# Design review: a nanobody against the Vps27 VHS domain

The target is the VHS domain of vacuolar protein sorting-associated protein 27 from Candida glabrata: SESIPNGELNLPVALEISDILRSRRIAPKDGMRCLKKRITNTTNNPNTQLSSWKLVEICIKNGGIPFLREICSREFMDTMEHTILKYDDSDEVVELVTTMLYELYLAFQNDSQLNYVSRVYDKLRQRGVKFP

The starting binder is a 125-residue nanobody: EVQLVESGGGVVQPGRSLRLSCAASGFTISDYFMHWVRQAPGKGLEWIGNIYLGGVTRYNPSLKSLVTISRDDSTNTLYLQMNSLRAEDTAIYYCARSEGIPLDGRLGDINFDYWGKGTLVTVSS

The site is mostly helical. It combines hydrophobic target residues (Ile60, Ile65, Leu68, Leu104, Leu106, Ala107) with charged ones (Arg22, Glu57, Lys61, Glu103) and a polar loop from Gln109 to Asp111. The binder meets it through Phe33 in CDR1 and through CDR2 and CDR3. Numbering is sequential along each chain and follows no antibody scheme.

Every structure and binding outcome here comes from computation, not experiment.

## Y52F

For variant Y52F, predicted target affinity is probably lower than for the starting design. In CDR2, Tyr52 rests against target Leu106 and Ala107, whereas phenylalanine lies against Ile65 and Phe108. Binder Phe33 and Leu53 both lose target Ile65, and Phe33 also loses Leu68. The hydroxyl may help position the ring. The starting design remains the running best.

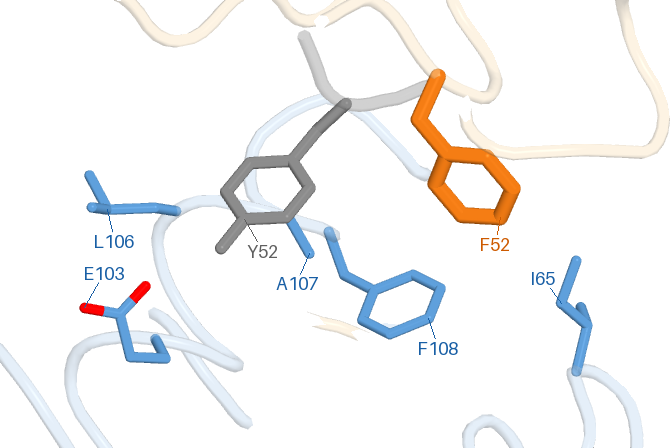
Y52F, with the old side chain in gray, the new one in orange, and target Ile65, Glu103, Leu106, Ala107 and Phe108 in blue. Throughout, dashed lines are the polar contacts of just the one model drawn; only those that persist from model to model count as bonds in the text.

## G54Q+V56N+E99D

Predicted affinity for the target after G54Q+V56N+E99D is greatly improved. In CDR2, Gln54 lies against target Asn110 and Asp111, replacing glycine's backbone hydrogen bond to Asn110. Asn56 trades valine's contact with target Gln109 for a hydrogen bond to the Leu106 backbone.

In CDR3, Asp99 stays against target Gly64 and Ile65 and adds a salt bridge to Arg22, while binder Ile101 gains a backbone hydrogen bond with target Ile60. Better polar pairing may explain the gain, but no edit is isolated. All three carry forward.

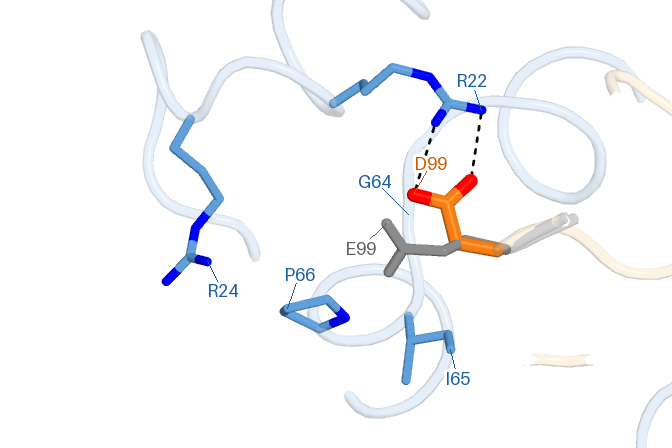
E99D beside target Arg22, Gly64 and Ile65.

## R58K+P102L+D104G+N111Y

In the R58K+P102L+D104G+N111Y variant, the modelled interaction with the target is slightly strengthened. Lys58 in CDR2 keeps arginine's salt bridge to target Glu103 and its contact with Leu106. CDR3 positions 102 and 104 only graze Glu103, before and after. Tyr111 gives up asparagine's hydrogen bond to target Asn62, and binder Ile101 stops packing against Glu103.

These contacts do not explain the gain, although removing Asp104 may ease repulsion from the target glutamate. This candidate becomes the running best.

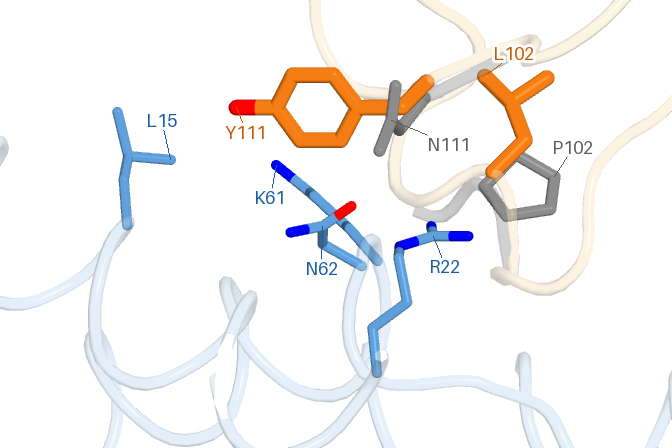
N111Y and P102L with target Leu15, Arg22, Lys61 and Asn62.

## Q54K+D99E+D109P

The modelled interface after Q54K+D99E+D109P is less stable. Binder Lys54 keeps glutamine's contacts with target Asn110 and Asp111, but Glu99 loses the salt bridge to target Arg22. In CDR3, Pro109 touches target Leu15 in place of aspartate's salt bridge to Lys61, and binder Ile110 gains a backbone hydrogen bond to target Asn62. Lost charge pairing or proline's restricted backbone could contribute. None of the edits is kept.

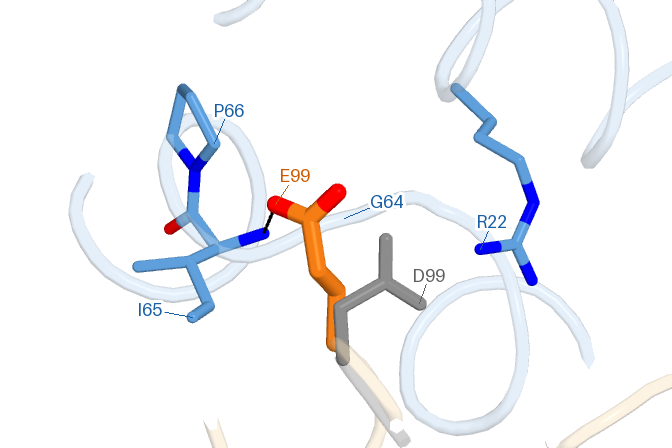
D99E with target Arg22, Gly64, Ile65 and Pro66.

## I110N

With I110N, the predicted affinity of the binder for the target rises slightly. This CDR3 residue is peripheral: isoleucine brushes target Lys61, and asparagine brushes Asn62. Binder Tyr111 now settles against Lys61, while binder Asp109 loses its packing and salt bridge there. The benefit may be indirect, through a small rearrangement of the loop. I110N joins the running best.

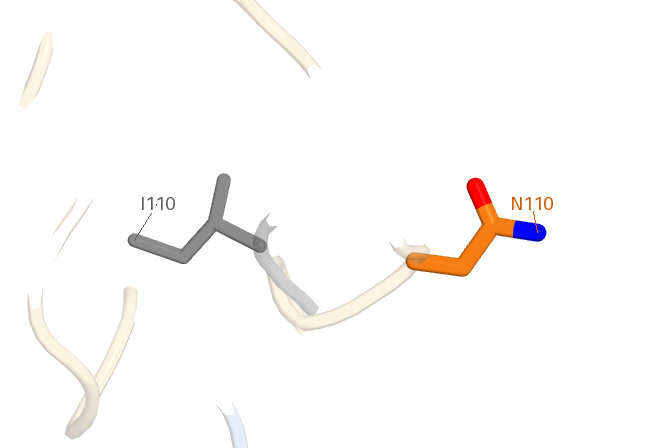
I110N, with the old binder laid onto the new pose and no target residue near enough to draw.

## Y52F+N56S+I101F+L103F

For variant Y52F+N56S+I101F+L103F, predicted target affinity is far lower than for the running best. The new CDR3 rings touch more of the target, Phe101 reaching Phe108 and Phe103 reaching Ile60 and Lys61, though Phe101 loses Leu68. In CDR2, Phe52 loses target Leu106, and Ser56 touches Ala107 instead of bonding to the Leu106 backbone. Binder Phe33 and Leu53 also leave target Ile65.

The bulkier rings may displace the neighbouring loops, but the CDR2 edits could equally be responsible. The candidate is dropped.

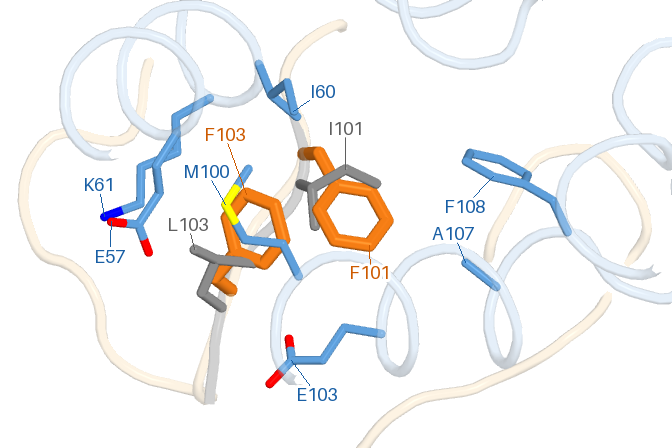
I101F and L103F among target Glu57, Ile60, Lys61, Met100, Glu103, Ala107 and Phe108.

## Y52L

Predicted affinity for the target after Y52L is sharply reduced. Binder Tyr52 lies against target Leu106 and Ala107, but the leucine variant cannot be placed reliably, so its contacts are unknown. Hydrophobicity alone seems insufficient here, perhaps because a shorter, branched side chain cannot reproduce tyrosine's flat face and polar tip. Tyr52 stays.

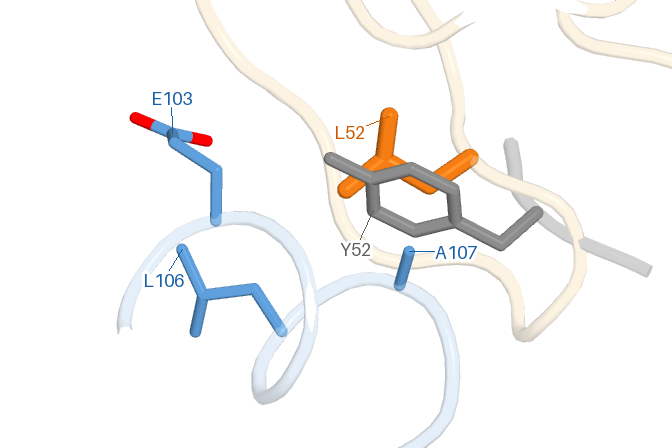
Y52L with target Glu103, Leu106 and Ala107.

## N56L+L103Q+G104N+Y111S

In the N56L+L103Q+G104N+Y111S variant, the computed interaction is greatly weakened. The binder adopts a different pose. Leu56, Gln103 and Ser111 make no lasting contact, and Asn104 only skims target Glu103. Leucine's side chain cannot replace the hydrogen bond to target Leu106, glutamine is probably a poorer partner for target Met100, and serine lacks the ring that met target Lys61. Their separate effects are unresolved, and the running best stands.

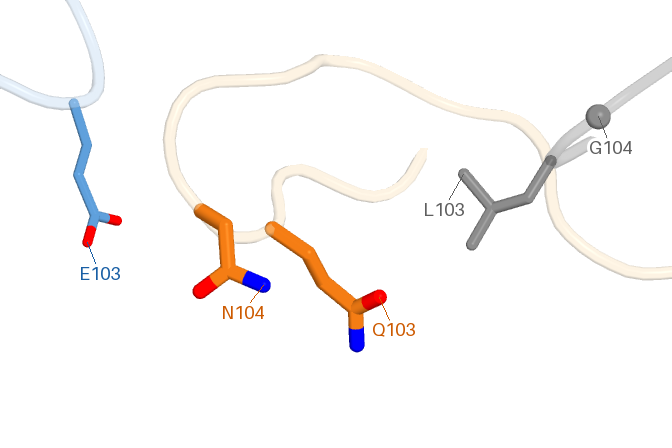
L103Q and G104N near target Glu103, with the old binder laid onto the new pose.

## D99E

The modelled interface after D99E is plausibly as stable as before. Binder Glu99 loses the salt bridge to target Arg22 but still sits against Gly64 and Ile65 and bonds to the Ile65 backbone. Binder Asp109 regains its salt bridge to target Lys61, while binder Arg106 brings a like charge close to that lysine, and binder Lys58 and Tyr111 lose packing.

These changes may cancel, and the Arg22 bridge appears dispensable in this setting. Asp99 is retained.

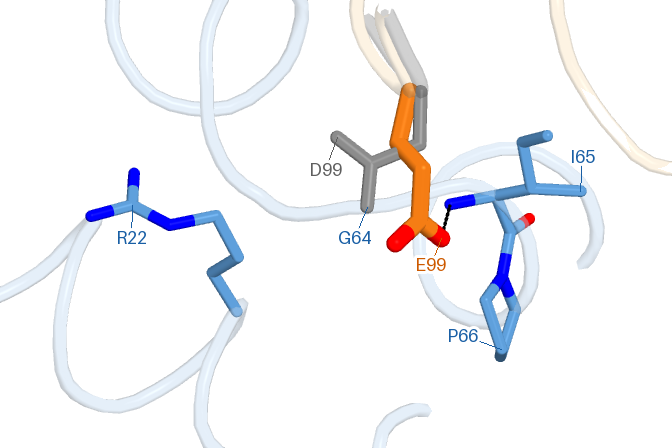
D99E next to target Arg22, Gly64, Ile65 and Pro66.

## I101S

With I101S, the binder's predicted affinity falls steeply. Ile101 in CDR3 nestles against target Leu68 and Leu104 and shares a backbone hydrogen bond with Ile60. The serine variant has no dependable pose. A small polar side chain probably leaves this hydrophobic patch unfilled, which suggests that isoleucine anchors the loop. The edit is discarded.

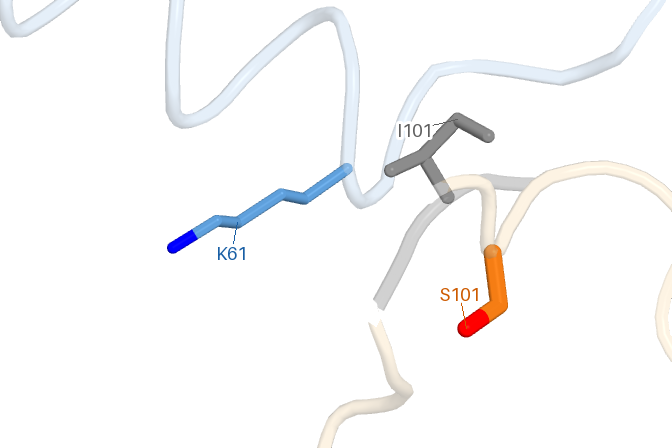
I101S and target Lys61, with the old binder laid onto the new pose.

## L103Y

For variant L103Y, predicted target affinity is similar to that of the running best. Tyrosine keeps leucine's contacts with target Glu57, Met100 and Glu103 and extends to Ile60, Lys61 and Thr99. Binder Asp109 pairs with Lys61 again, but binder Arg106 approaches the same positive charge, and binder Lys58 and Tyr111 lose packing. There seems to be room for a ring, without net benefit. Leu103 stays.

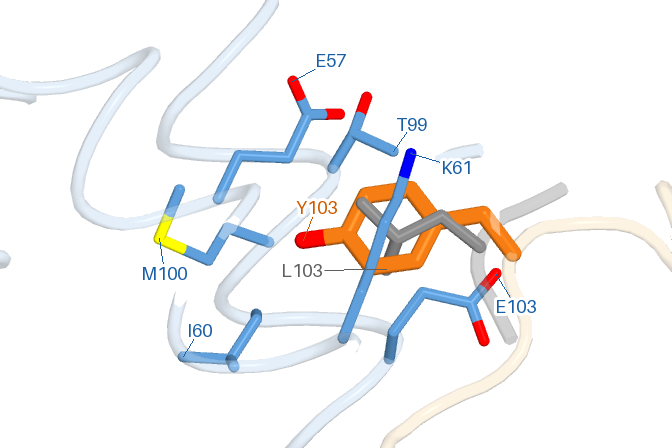
L103Y with target Glu57, Ile60, Lys61, Thr99, Met100 and Glu103.

## Y52F+Q54S+K58R+D99E

Predicted affinity for the target after Y52F+Q54S+K58R+D99E is reduced. Binder Phe52 keeps target Leu106 and Ala107, and Arg58 keeps the salt bridge to target Glu103. Ser54 replaces glutamine's packing with hydrogen bonds to target Leu106, Ala107 and Asn110, and binder Asn56 adds a bond to target Gln109. Glu99 loses target Arg22, and binder Tyr111 loses target Lys61.

The contacts do not clearly explain the decline, though new hydrogen bonds need not repay the cost of displacing water. Nothing carries forward.

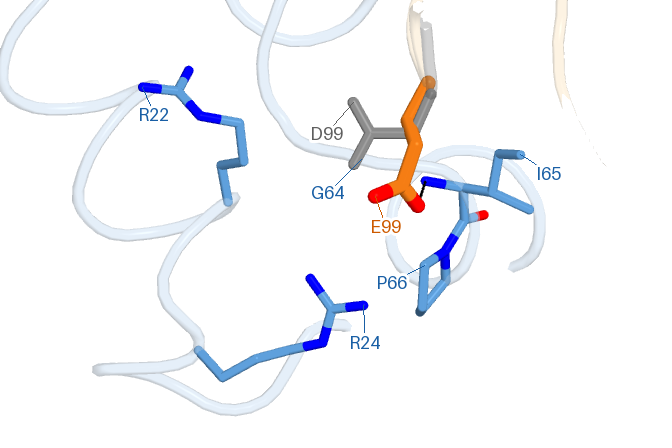
D99E alongside target Arg22, Arg24, Gly64 and Ile65.

## N56V+K58R+D99E+Y111N

In the N56V+K58R+D99E+Y111N variant, the predicted interaction is much weaker. Each edit restores a starting residue, at positions that in the running best engage target Leu106, Glu103, Arg22 and Lys61. No trustworthy pose shows which contacts survive. D99E alone is tolerated, so the other edits or their combination are the likelier cause, and valine's side chain cannot form the hydrogen bond that Asn56 makes. The running best is unchanged.

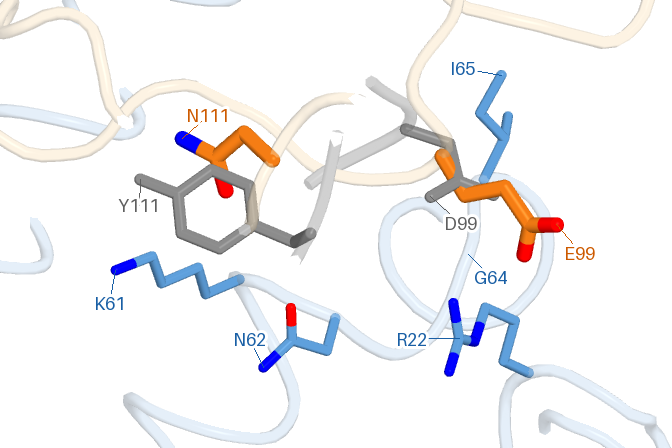
D99E and Y111N with target Arg22, Lys61, Asn62, Gly64 and Ile65.

## Q54E+N56G+L107I+D109P

The interface after Q54E+N56G+L107I+D109P is predicted to be far less stable. The binder's placement is uncertain, so any explanation rests on the old contacts. Glu54 would put a negative charge near target Asp111, and Gly56 removes the side chain that bonds to target Leu106. Binder Leu107 and Asp109 have no persistent target contact, though proline could reshape CDR3. The candidate is set aside.

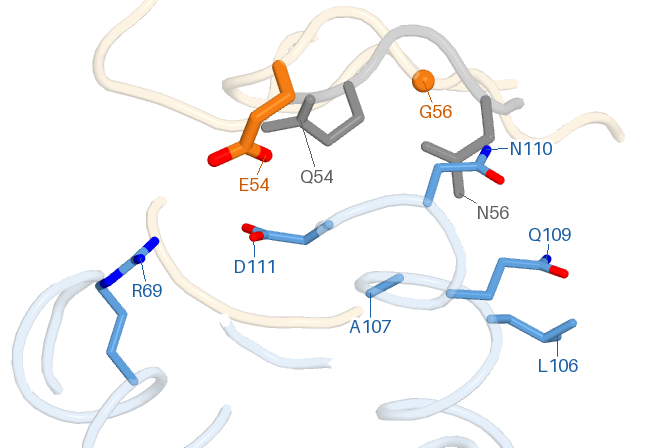
Q54E and N56G with target Leu106, Ala107, Gln109, Asn110 and Asp111.

## G108D

With G108D, the binder's predicted affinity rises slightly. Gly108 in CDR3 has no stable partner on the target, whereas aspartate forms a salt bridge with target Lys61. That lysine lost its pairing with binder Asp109 after I110N, and a new counter-charge plausibly accounts for the modest gain. G108D enters the running best.

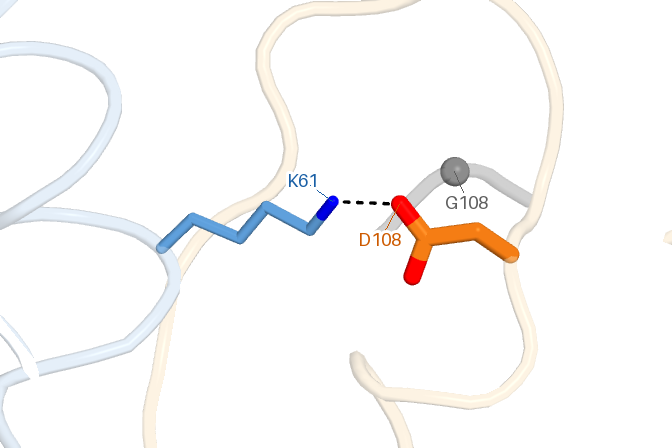
G108D and target Lys61.

## I101A

For variant I101A, predicted target affinity is far lower than for the running best. There, binder Ile101 contacts target Ile60, Leu68, Glu103, Leu104 and Ala107. With alanine, no reliable pose emerges. Alanine is nonpolar yet fares like serine, which suggests that this position needs hydrophobic bulk. Ile101 is kept.

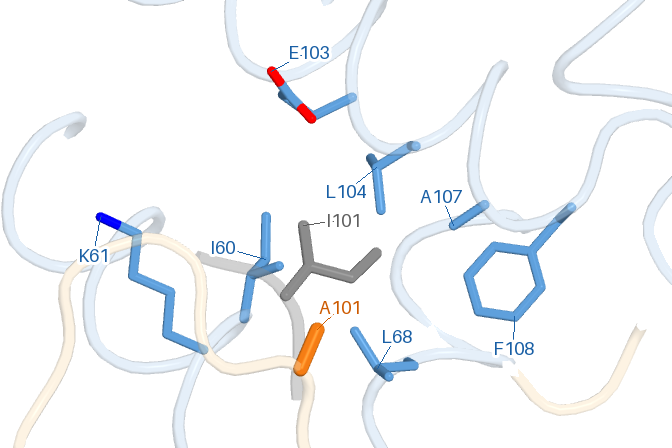
I101A among target Ile60, Leu68, Glu103, Leu104 and Ala107.

## The resulting design

The best design overall carries G54Q+V56N+R58K+E99D+P102L+D104G+G108D+I110N+N111Y. It is predicted to bind far better than the starting nanobody, and its interface is modelled with confidence.

Its sequence is: EVQLVESGGGVVQPGRSLRLSCAASGFTISDYFMHWVRQAPGKGLEWIGNIYLQGNTKYNPSLKSLVTISRDDSTNTLYLQMNSLRAEDTAIYYCARSDGILLGGRLDDNYFDYWGKGTLVTVSS

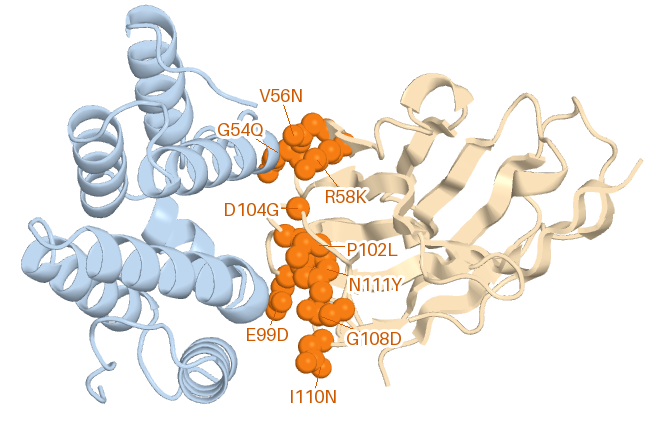
The whole final complex, with the target in pale blue, the binder in pale orange and side chains that differ from the start as orange spheres.

## What this target wants from a binder

The predictions favor a hydrophobic centre, with binder Ile101 against target Ile60, Leu68 and Leu104, and binder Tyr52 against target Leu106 and Ala107. Single edits support both choices. Binder Phe33 and Leu53 cover target Ile65, though neither is varied. Binder position 103 accepts leucine or tyrosine beside target Met100.

Around that centre, the predictions favor matched polar groups. Binder Gln54 meets target Asn110 and Asp111, and Asn56 bonds to the target's Leu106 backbone. Every candidate replacing Asn56 fares far worse, but always with other edits present. A positive side chain at binder position 58 pairs with target Glu103, either acidic residue serves at 99 beside target Ile65, and aspartate at 108 adds a little opposite target Lys61.

The predictions argue against small residues at binder position 101 and against leucine, and probably phenylalanine, at 52. Phenylalanine at 101 and proline at 109 appear only in losing combinations, so they are suspect but unproven. Extra contacts alone do not reliably raise predicted affinity, particularly when existing packing is lost.